# Designing a nanobody against a YtkA-like protein

A loop methionine, its flexible, greasy side chain within reach of all three nanobody CDRs, is the most distinctive residue of this site. Other methionines, glycines and charged residues lie around it. The target is a YtkA-like protein from Pseudomonadota, possibly a single domain of it.

Target sequence: MEQETRTGEGIVAVRLIRKTDGSLVPDAVIFATRLDMQPDGMEGMKTSIEPLPSTEPGLYRFKVNLTMEGGWRLSLAAKIQGETGTLESRLTLKALP

Starting nanobody: QVQLVESGGGLVQAGGSLRLSCAASGRTSSIYLVAWFRRAPGKEREFVAAIKWIEGNTYYTDSVKGRFTISRDHAKNTVSLQMNSLRPEDTAVYYCAATSSRRAARSSFASWGQGTRVTVSA

Predicted starting complex, target first:
């Protein structure tokens, strides 16, 4: 899934859903994030990503700084309260000038 | 056009250091980003480090962060890669590359040096 955004500072919101039934994941604790340019073959080109307070259940917001035009990948890992295992998710962003 | 020439490769024991240099000539005012890539035997070229020519922002692949330092010198039109705490898995041919594109895709690097060989013995 690819979203378009501008270079520079911005906000990216991610909606987490369970693949098994499509239900929202409102209680995830995100413990790892990475934002890099893997889609353009430059995975060592990474930038800062900072979580923001949630505005609604199942929606997880991040302050990002997309330092170059091109393809970026946001990767996250989360724990869901009351469940075992780790939720992993990836989102592709396209940074426009 | 920009021409790039690498130097500084050699043989070094694990734990040692090398400093690579990339001399740029030609239309150097058009350079946006200079990067080092490396190719180990039997593998594809992989990104190592990059620096924005004007702004000076630096980027490193995870396996070299904290050990390698990229820098540039506008007066000499050079980019250097200081490689410390070298390991046998750092053995590769190292290439300097430059792009004038604001998109740092691997395919946007139009200028490449011939490479300099680095061998790290156990």

Residues are numbered sequentially along each chain, not by an antibody scheme. The methionine is target M68, which starts out, like target M45, against binder L33, Y59 and A104. Binder F37, F47 and F109 meet target M42. Salt bridges join binder D62 to target R34 and K46, binder R102 to target E69, and binder R103 to target D40.

All structures and changes in binding described here come from computer prediction, not from laboratory measurement. Each step makes substitutions in the reference, the best nanobody so far, and is compared with it.

1. In CDR3, R103 pairs with target D40 and lies against E69 and G70, while F109 touches target M42. What do R103K and F109R do together? Prediction: Computed affinity falls, and the start remains the reference. The variant cannot be placed reliably. A charge beside methionine or lysine's shorter reach could be responsible.

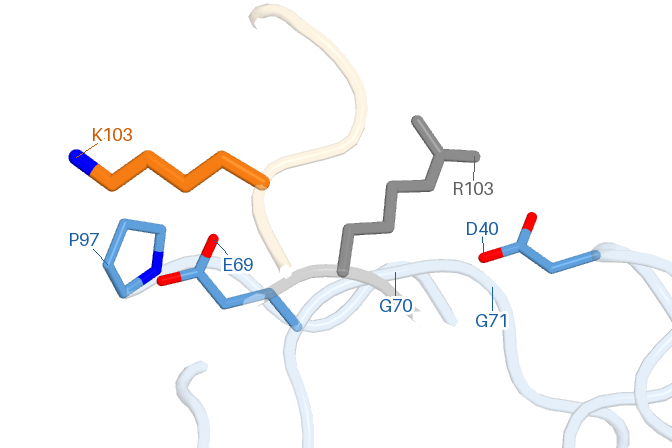
R103K overlaid on the reference pose near target D40, E69 and G70, with the old side chain gray, the new one orange and target residues blue. Only one of the repeated predictions is pictured each time, with dashes for its possible hydrogen bonds; the description keeps to bonds found in a majority of the models.

2. A105 rests against target D40, whereas A110, also in CDR3, has no lasting contact. How does the design fare with A105S and A110S? Prediction: Modelled affinity rises, and both serines enter the reference. S105 only grazes target D40 and M42, and S110 still has no steady partner. Binder Y32 gains target M68, while binder L33, F37 and R103 lose target M68, M42 and E69, respectively. These contacts do not explain the gain.

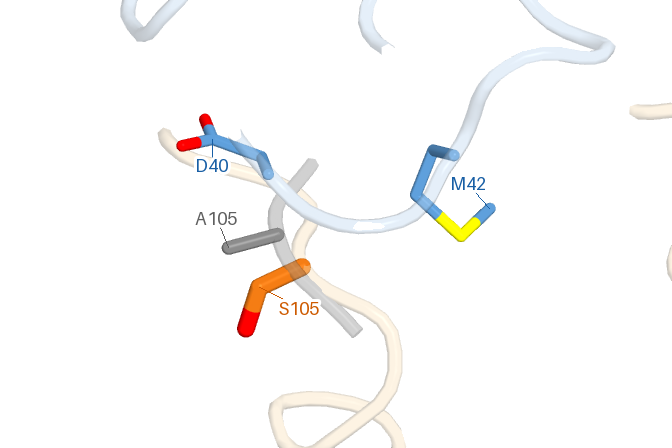
A105S beside target D40 and M42.

3. Y59 in CDR2 now lies across target M45, T67 and M68 and hydrogen-bonds to T67, while F109 meets target M42. What follows from Y59R with F109L? Prediction: There is a large fall in expected affinity, so neither is kept. No dependable binding arrangement emerges. Both substitutions remove aromatic rings, which generally suit methionine, and either loss could matter.

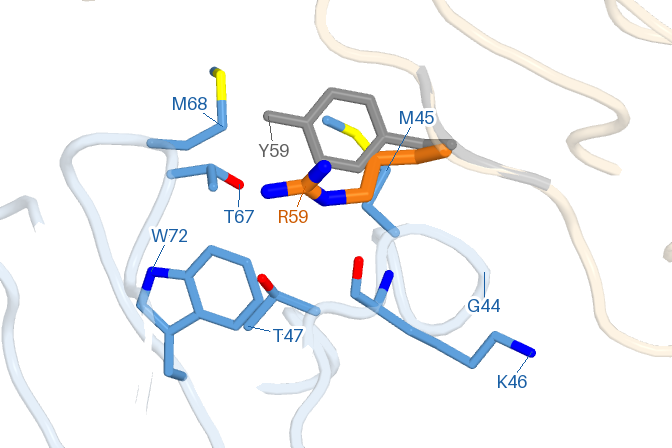
Y59R overlaid on the reference pose near target M45, T67 and M68.

4. L33 in CDR1 touches target M45. What happens with the larger, aromatic side chain of L33Y? Prediction: Computed affinity falls sharply, and the reference stands. Y33 reaches target M68, but binder Y32 loses that contact and binder K52 loses its hydrogen bond to the target T67 backbone. Target G44 trades binder F47 for T61 and D62, suggesting that the ring pushes the nanobody into a shifted position.

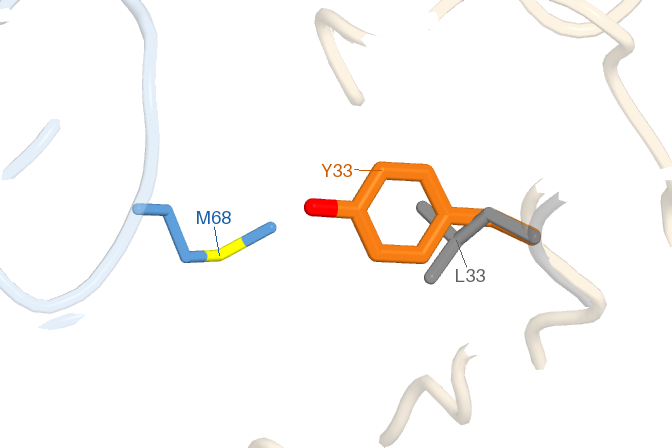
L33Y beside target M68, with the old binder overlaid on the new pose.

5. What if the same leucine, still against target M45, shrinks through L33V? Prediction: Expected affinity rises, and valine joins the reference. V33 touches target M68 instead, and binder F37, R103 and A104 pick up target M42, E69 and M68, respectively. Set beside the tyrosine result, this suggests that a compact residue lets its neighbours settle onto the target.

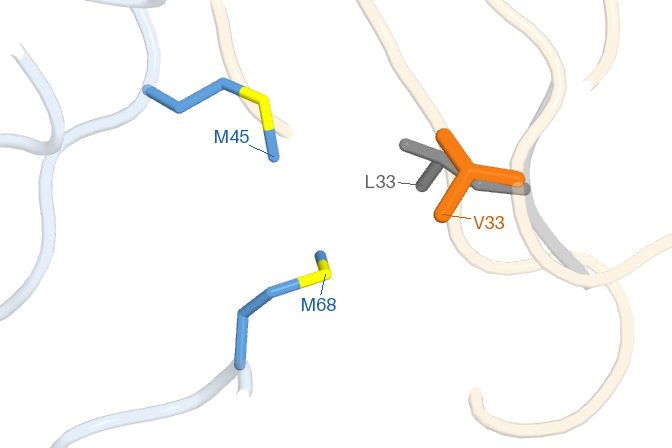
L33V with target M45 and M68.

6. R103 forms its salt bridge with target D40 and contacts E69 and G70, and S105 also touches target D40. How do R103Y and S105R affect the design? Prediction: The pair brings a steep fall in modelled affinity and is discarded. The binding position becomes uncertain. An arginine at 105 apparently cannot stand in for the one at 103, though added bulk at either place may also be to blame.

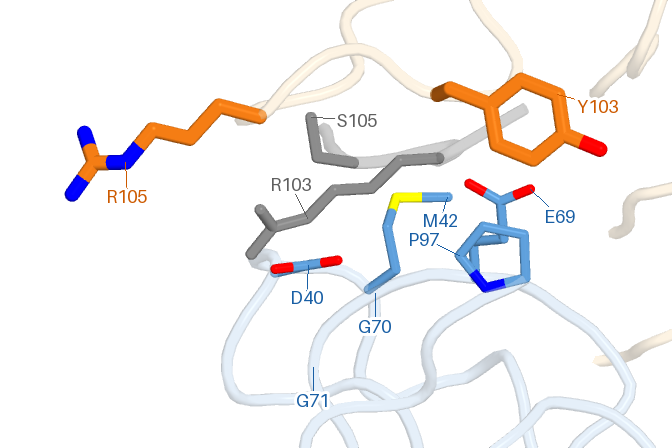
R103Y and S105R overlaid on the reference pose near target D40, M42, E69 and G70.

7. K52 in CDR2 hydrogen-bonds to the target T67 backbone, and both it and A104 in CDR3 touch target M68. What comes of K52L with A104W? Prediction: Computed affinity falls far below that of the reference, which stays. There is no trustworthy pose to inspect, but leucine cannot make lysine's hydrogen bond, and tryptophan may not fit in alanine's space.

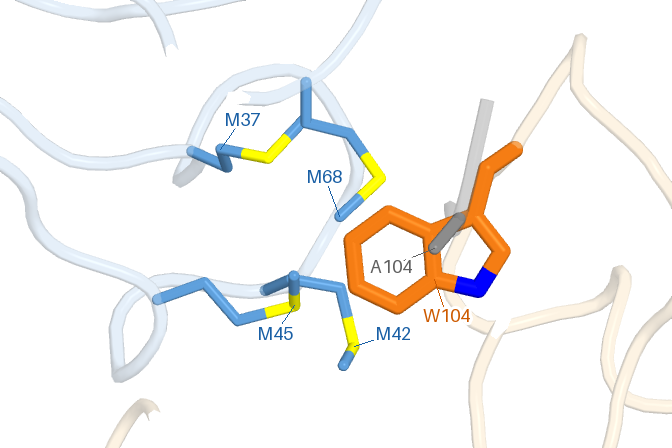
A104W overlaid on the reference pose among target M37, M42, M45 and M68.

8. N57 in CDR2 only brushes target T67, and R102 in CDR3 now just skims target M68 and E69. Where do N57L and R102K lead? Prediction: A rise in expected affinity makes this the new reference. L57 sits against target T67, while K102 remains marginal. The backbone of binder Y60 gains a hydrogen bond to target K46, and binder R103 loses packing with target D40 but keeps the salt bridge. Leucine meeting threonine's methyl group is a plausible cause, although neither substitution is tested alone.

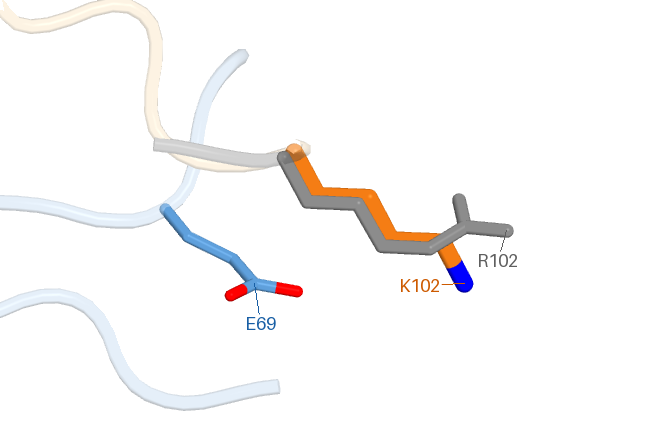
R102K near target E69.

9. Y32 in CDR1 has only a glancing contact with target M68, while L57 leans on target T67. What is the effect of Y32F and L57D? Prediction: Modelled affinity falls, and the reference is unchanged. F32 is as peripheral as the tyrosine, D57 hardly reaches target T67, and the bond from binder Y60 to target K46 disappears. This reverses the contacts just gained and hints that 57 prefers a nonpolar side chain.

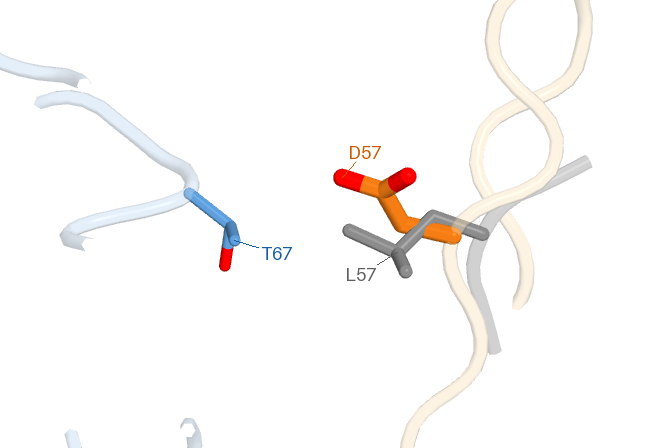
L57D next to target T67.

10. Y59 spans target M45, T67 and M68. R106 in CDR3 lies along target G41 and M42 and bonds backbone to backbone with target D40. What do Y59I and R106G bring? Prediction: Expected affinity falls heavily, so both are dropped. The complex has no well-defined arrangement. Isoleucine lacks tyrosine's ring and hydroxyl, and glycine may loosen CDR3 as well as removing a side chain.

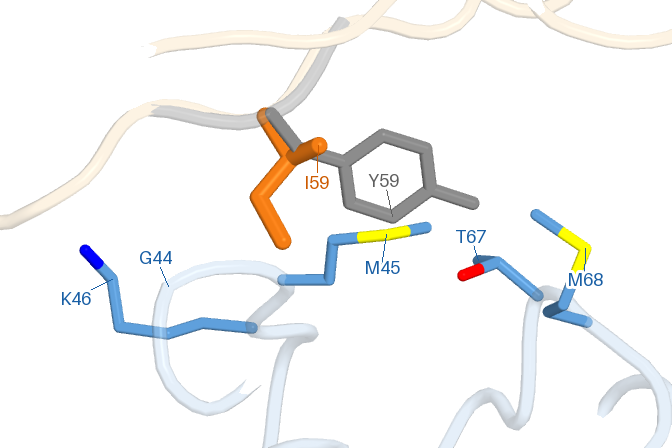
Y59I overlaid on the reference pose by target M45, T67 and M68.

11. L57 contacts target T67, and R103 engages target D40, E69 and G70. How does the nanobody respond to L57W with R103G? Prediction: The fall in computed affinity is large, and the reference holds. The variant's placement is unreliable. Glycine cannot form the salt bridge, which may account for the result, but tryptophan could also be too big at 57.

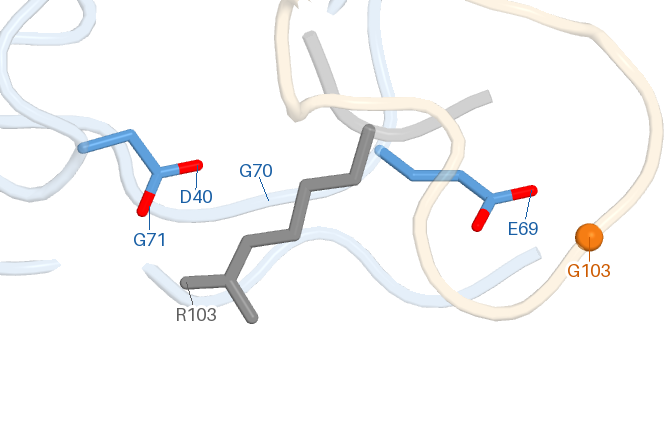
R103G overlaid on the reference pose by target D40, E69 and G70.

12. Y59 covers target M45 and M68 and hydrogen-bonds to T67. What does Y59T, which offers a hydroxyl on a shorter side chain, do alone? Prediction: Modelled affinity falls steeply, and tyrosine stays. No convincing pose is found. This time the loss belongs to position 59, probably because threonine can neither cover the methionines nor place its hydroxyl as far out.

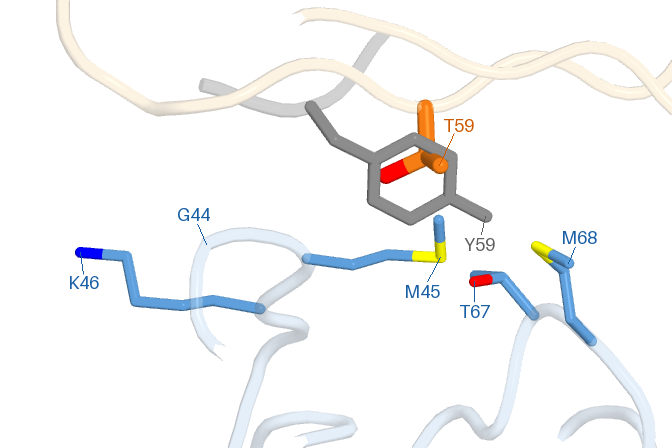
Y59T with target M45, T67 and M68.

13. With Y59 on target M45, T67 and M68, and K102 at the fringe of target M68 and E69, what results from Y59W and K102R? Prediction: Expected affinity falls, and neither is adopted. W59 keeps both methionines and a hydrogen bond to target T67 but no longer nestles against that threonine. R102 gains a salt bridge to target E69. Tryptophan seems to be a partial mimic of tyrosine, and the added bridge does not put the pair ahead.

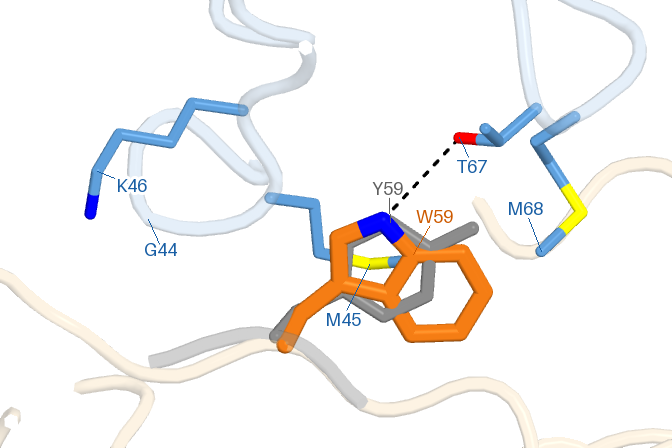
Y59W with target M45, T67 and M68.

14. V33 now only grazes target M68, and K102 is similarly loose against target M68 and E69. What about V33L with K102Y? Prediction: Computed affinity falls a long way, leaving the reference in place. The binding position is unresolved, and such light contacts explain little. Leucine has already trailed valine at 33, so crowding is possible, but Y102 may contribute.

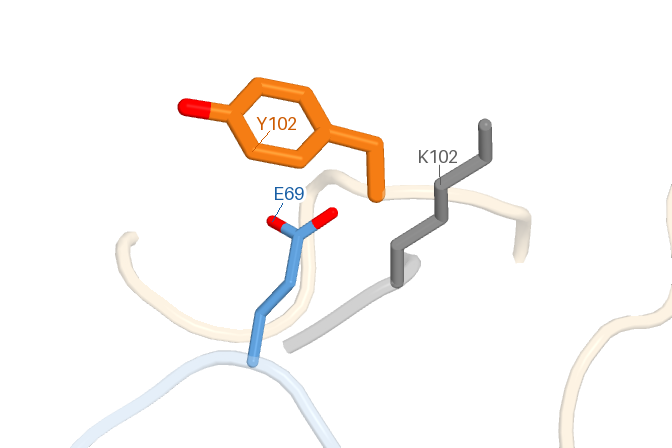
K102Y overlaid on the reference pose near target E69.

15. V33 sits at the edge of target M68, and Y59 covers target M45 and M68 while bonding to T67. How do V33E and Y59F turn out? Prediction: They cause a sharp fall in modelled affinity and are set aside. The nanobody cannot be positioned with confidence. Phenylalanine lacks the hydrogen-bonding hydroxyl, and glutamate puts a charge near methionine, so the hydroxyl's own worth remains open.

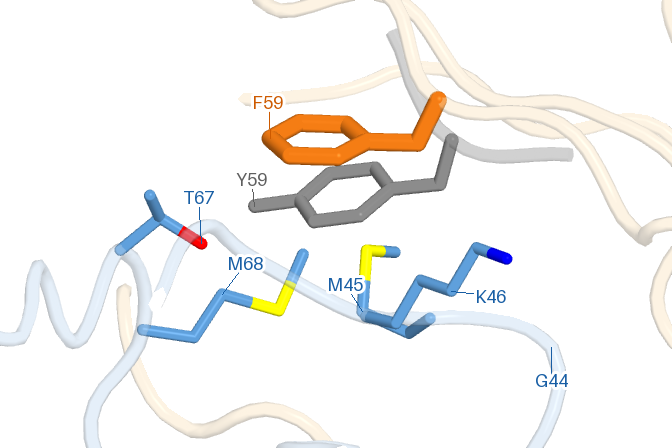
Y59F with target M45, T67 and M68.

16. K52 bonds to the target T67 backbone and touches M68, while L57 rests on target T67. What changes with K52D and L57Q? Prediction: Expected affinity falls greatly, and the reference is retained. Neither new residue keeps a steady hold on the target. Binder V33 gains contact with target M68 and binder K102 with target E69, but binder Y60 loses target K46 and binder R103 loses target D40 and G70. Releasing T67 appears to disturb the interface well beyond CDR2.

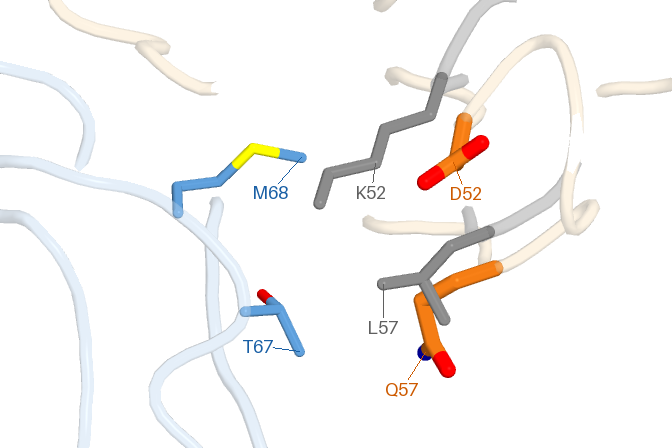
K52D and L57Q near target T67 and M68.

17. The methyl group of A104 meets target M68. What does the larger hydrophobic side chain of A104L do? Prediction: A large fall in computed affinity keeps alanine in the reference. L104 touches target M45 as well as M68, while binder R106 loses target G41. The extra bulk probably props CDR3 away from the target loop.

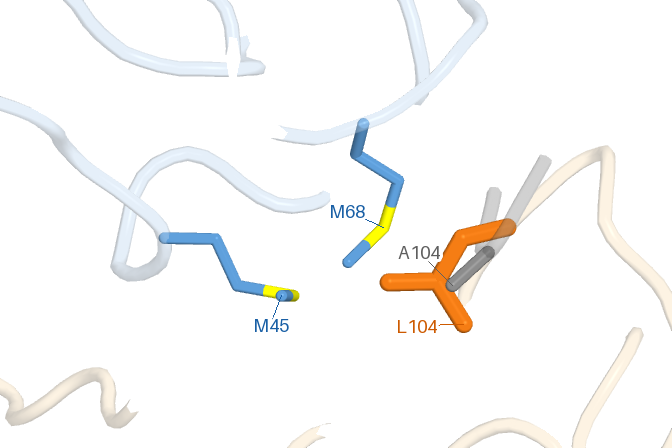
A104L with target M45 and M68.

18. K102 skims target M68 and E69, and A104 contacts target M68. What happens with K102R and A104I? Prediction: Modelled affinity falls sharply, and neither is carried forward. R102 forms a salt bridge with target E69, and I104 reaches target M42, M45 and M68. However, binder F37 and F109 lose target M42, and binder R103 loses target E69. Like leucine, isoleucine seems to gain contacts at its neighbours' expense.

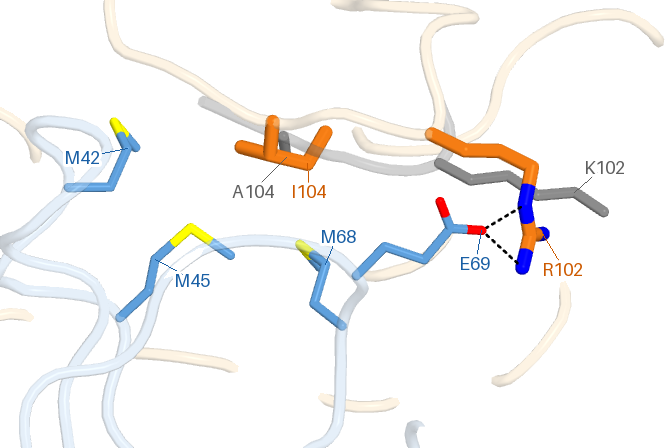
A104I and K102R with target M42, M45, M68 and E69.

The best design overall is the reference from step 8, carrying L33V, N57L, R102K, A105S and A110S. Its predicted affinity is far above that of the start, and its interface is modelled with confidence.

Final nanobody: QVQLVESGGGLVQAGGSLRLSCAASGRTSSIYVVAWFRRAPGKEREFVAAIKWIEGLTYYTDSVKGRFTISRDHAKNTVSLQMNSLRPEDTAVYYCAATSSKRASRSSFSSWGQGTRVTVSA

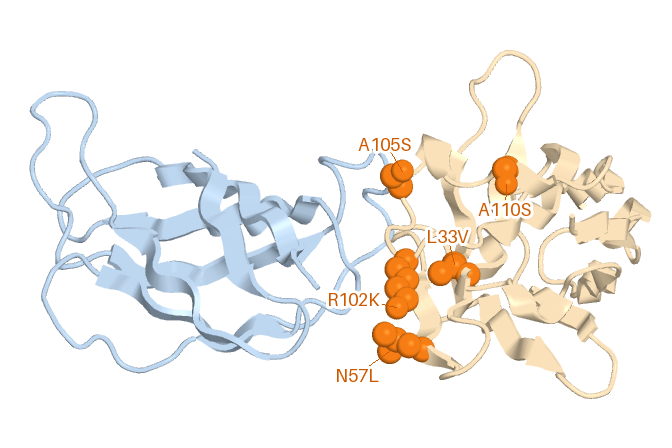
The whole final complex, with the target pale blue, the binder pale orange and side chains that differ from the start as orange spheres.

The predictions favor a binder that meets this target's methionines with aromatic rings: F37, F47 and F109 at target M42, and Y59 across target M45 and M68 with a hydrogen bond to T67. Every variant that replaces this tyrosine does worse, the one with tryptophan least so. Nearby, they favor K52 as a long hydrogen-bond donor to the target T67 backbone, and a moderately sized nonpolar residue, L57, against the same threonine.

Around this core, the favored design pairs binder R103 with target D40 and binder D62 with target R34 and K46. Backbone hydrogen bonds link binder R106 to target D40 and binder Y60 to target K46. The framework roles are inferred from contacts alone, and L57, K102, S105 and S110 are supported only as parts of pairs.

The predictions also favor small side chains beside target M68, with valine at binder position 33 and alanine at 104. They argue against bulk at those positions, even when it adds hydrophobic contact, and, on the less direct evidence of paired substitutions, against acidic residues at 33, 52 or 57 and against giving up R103.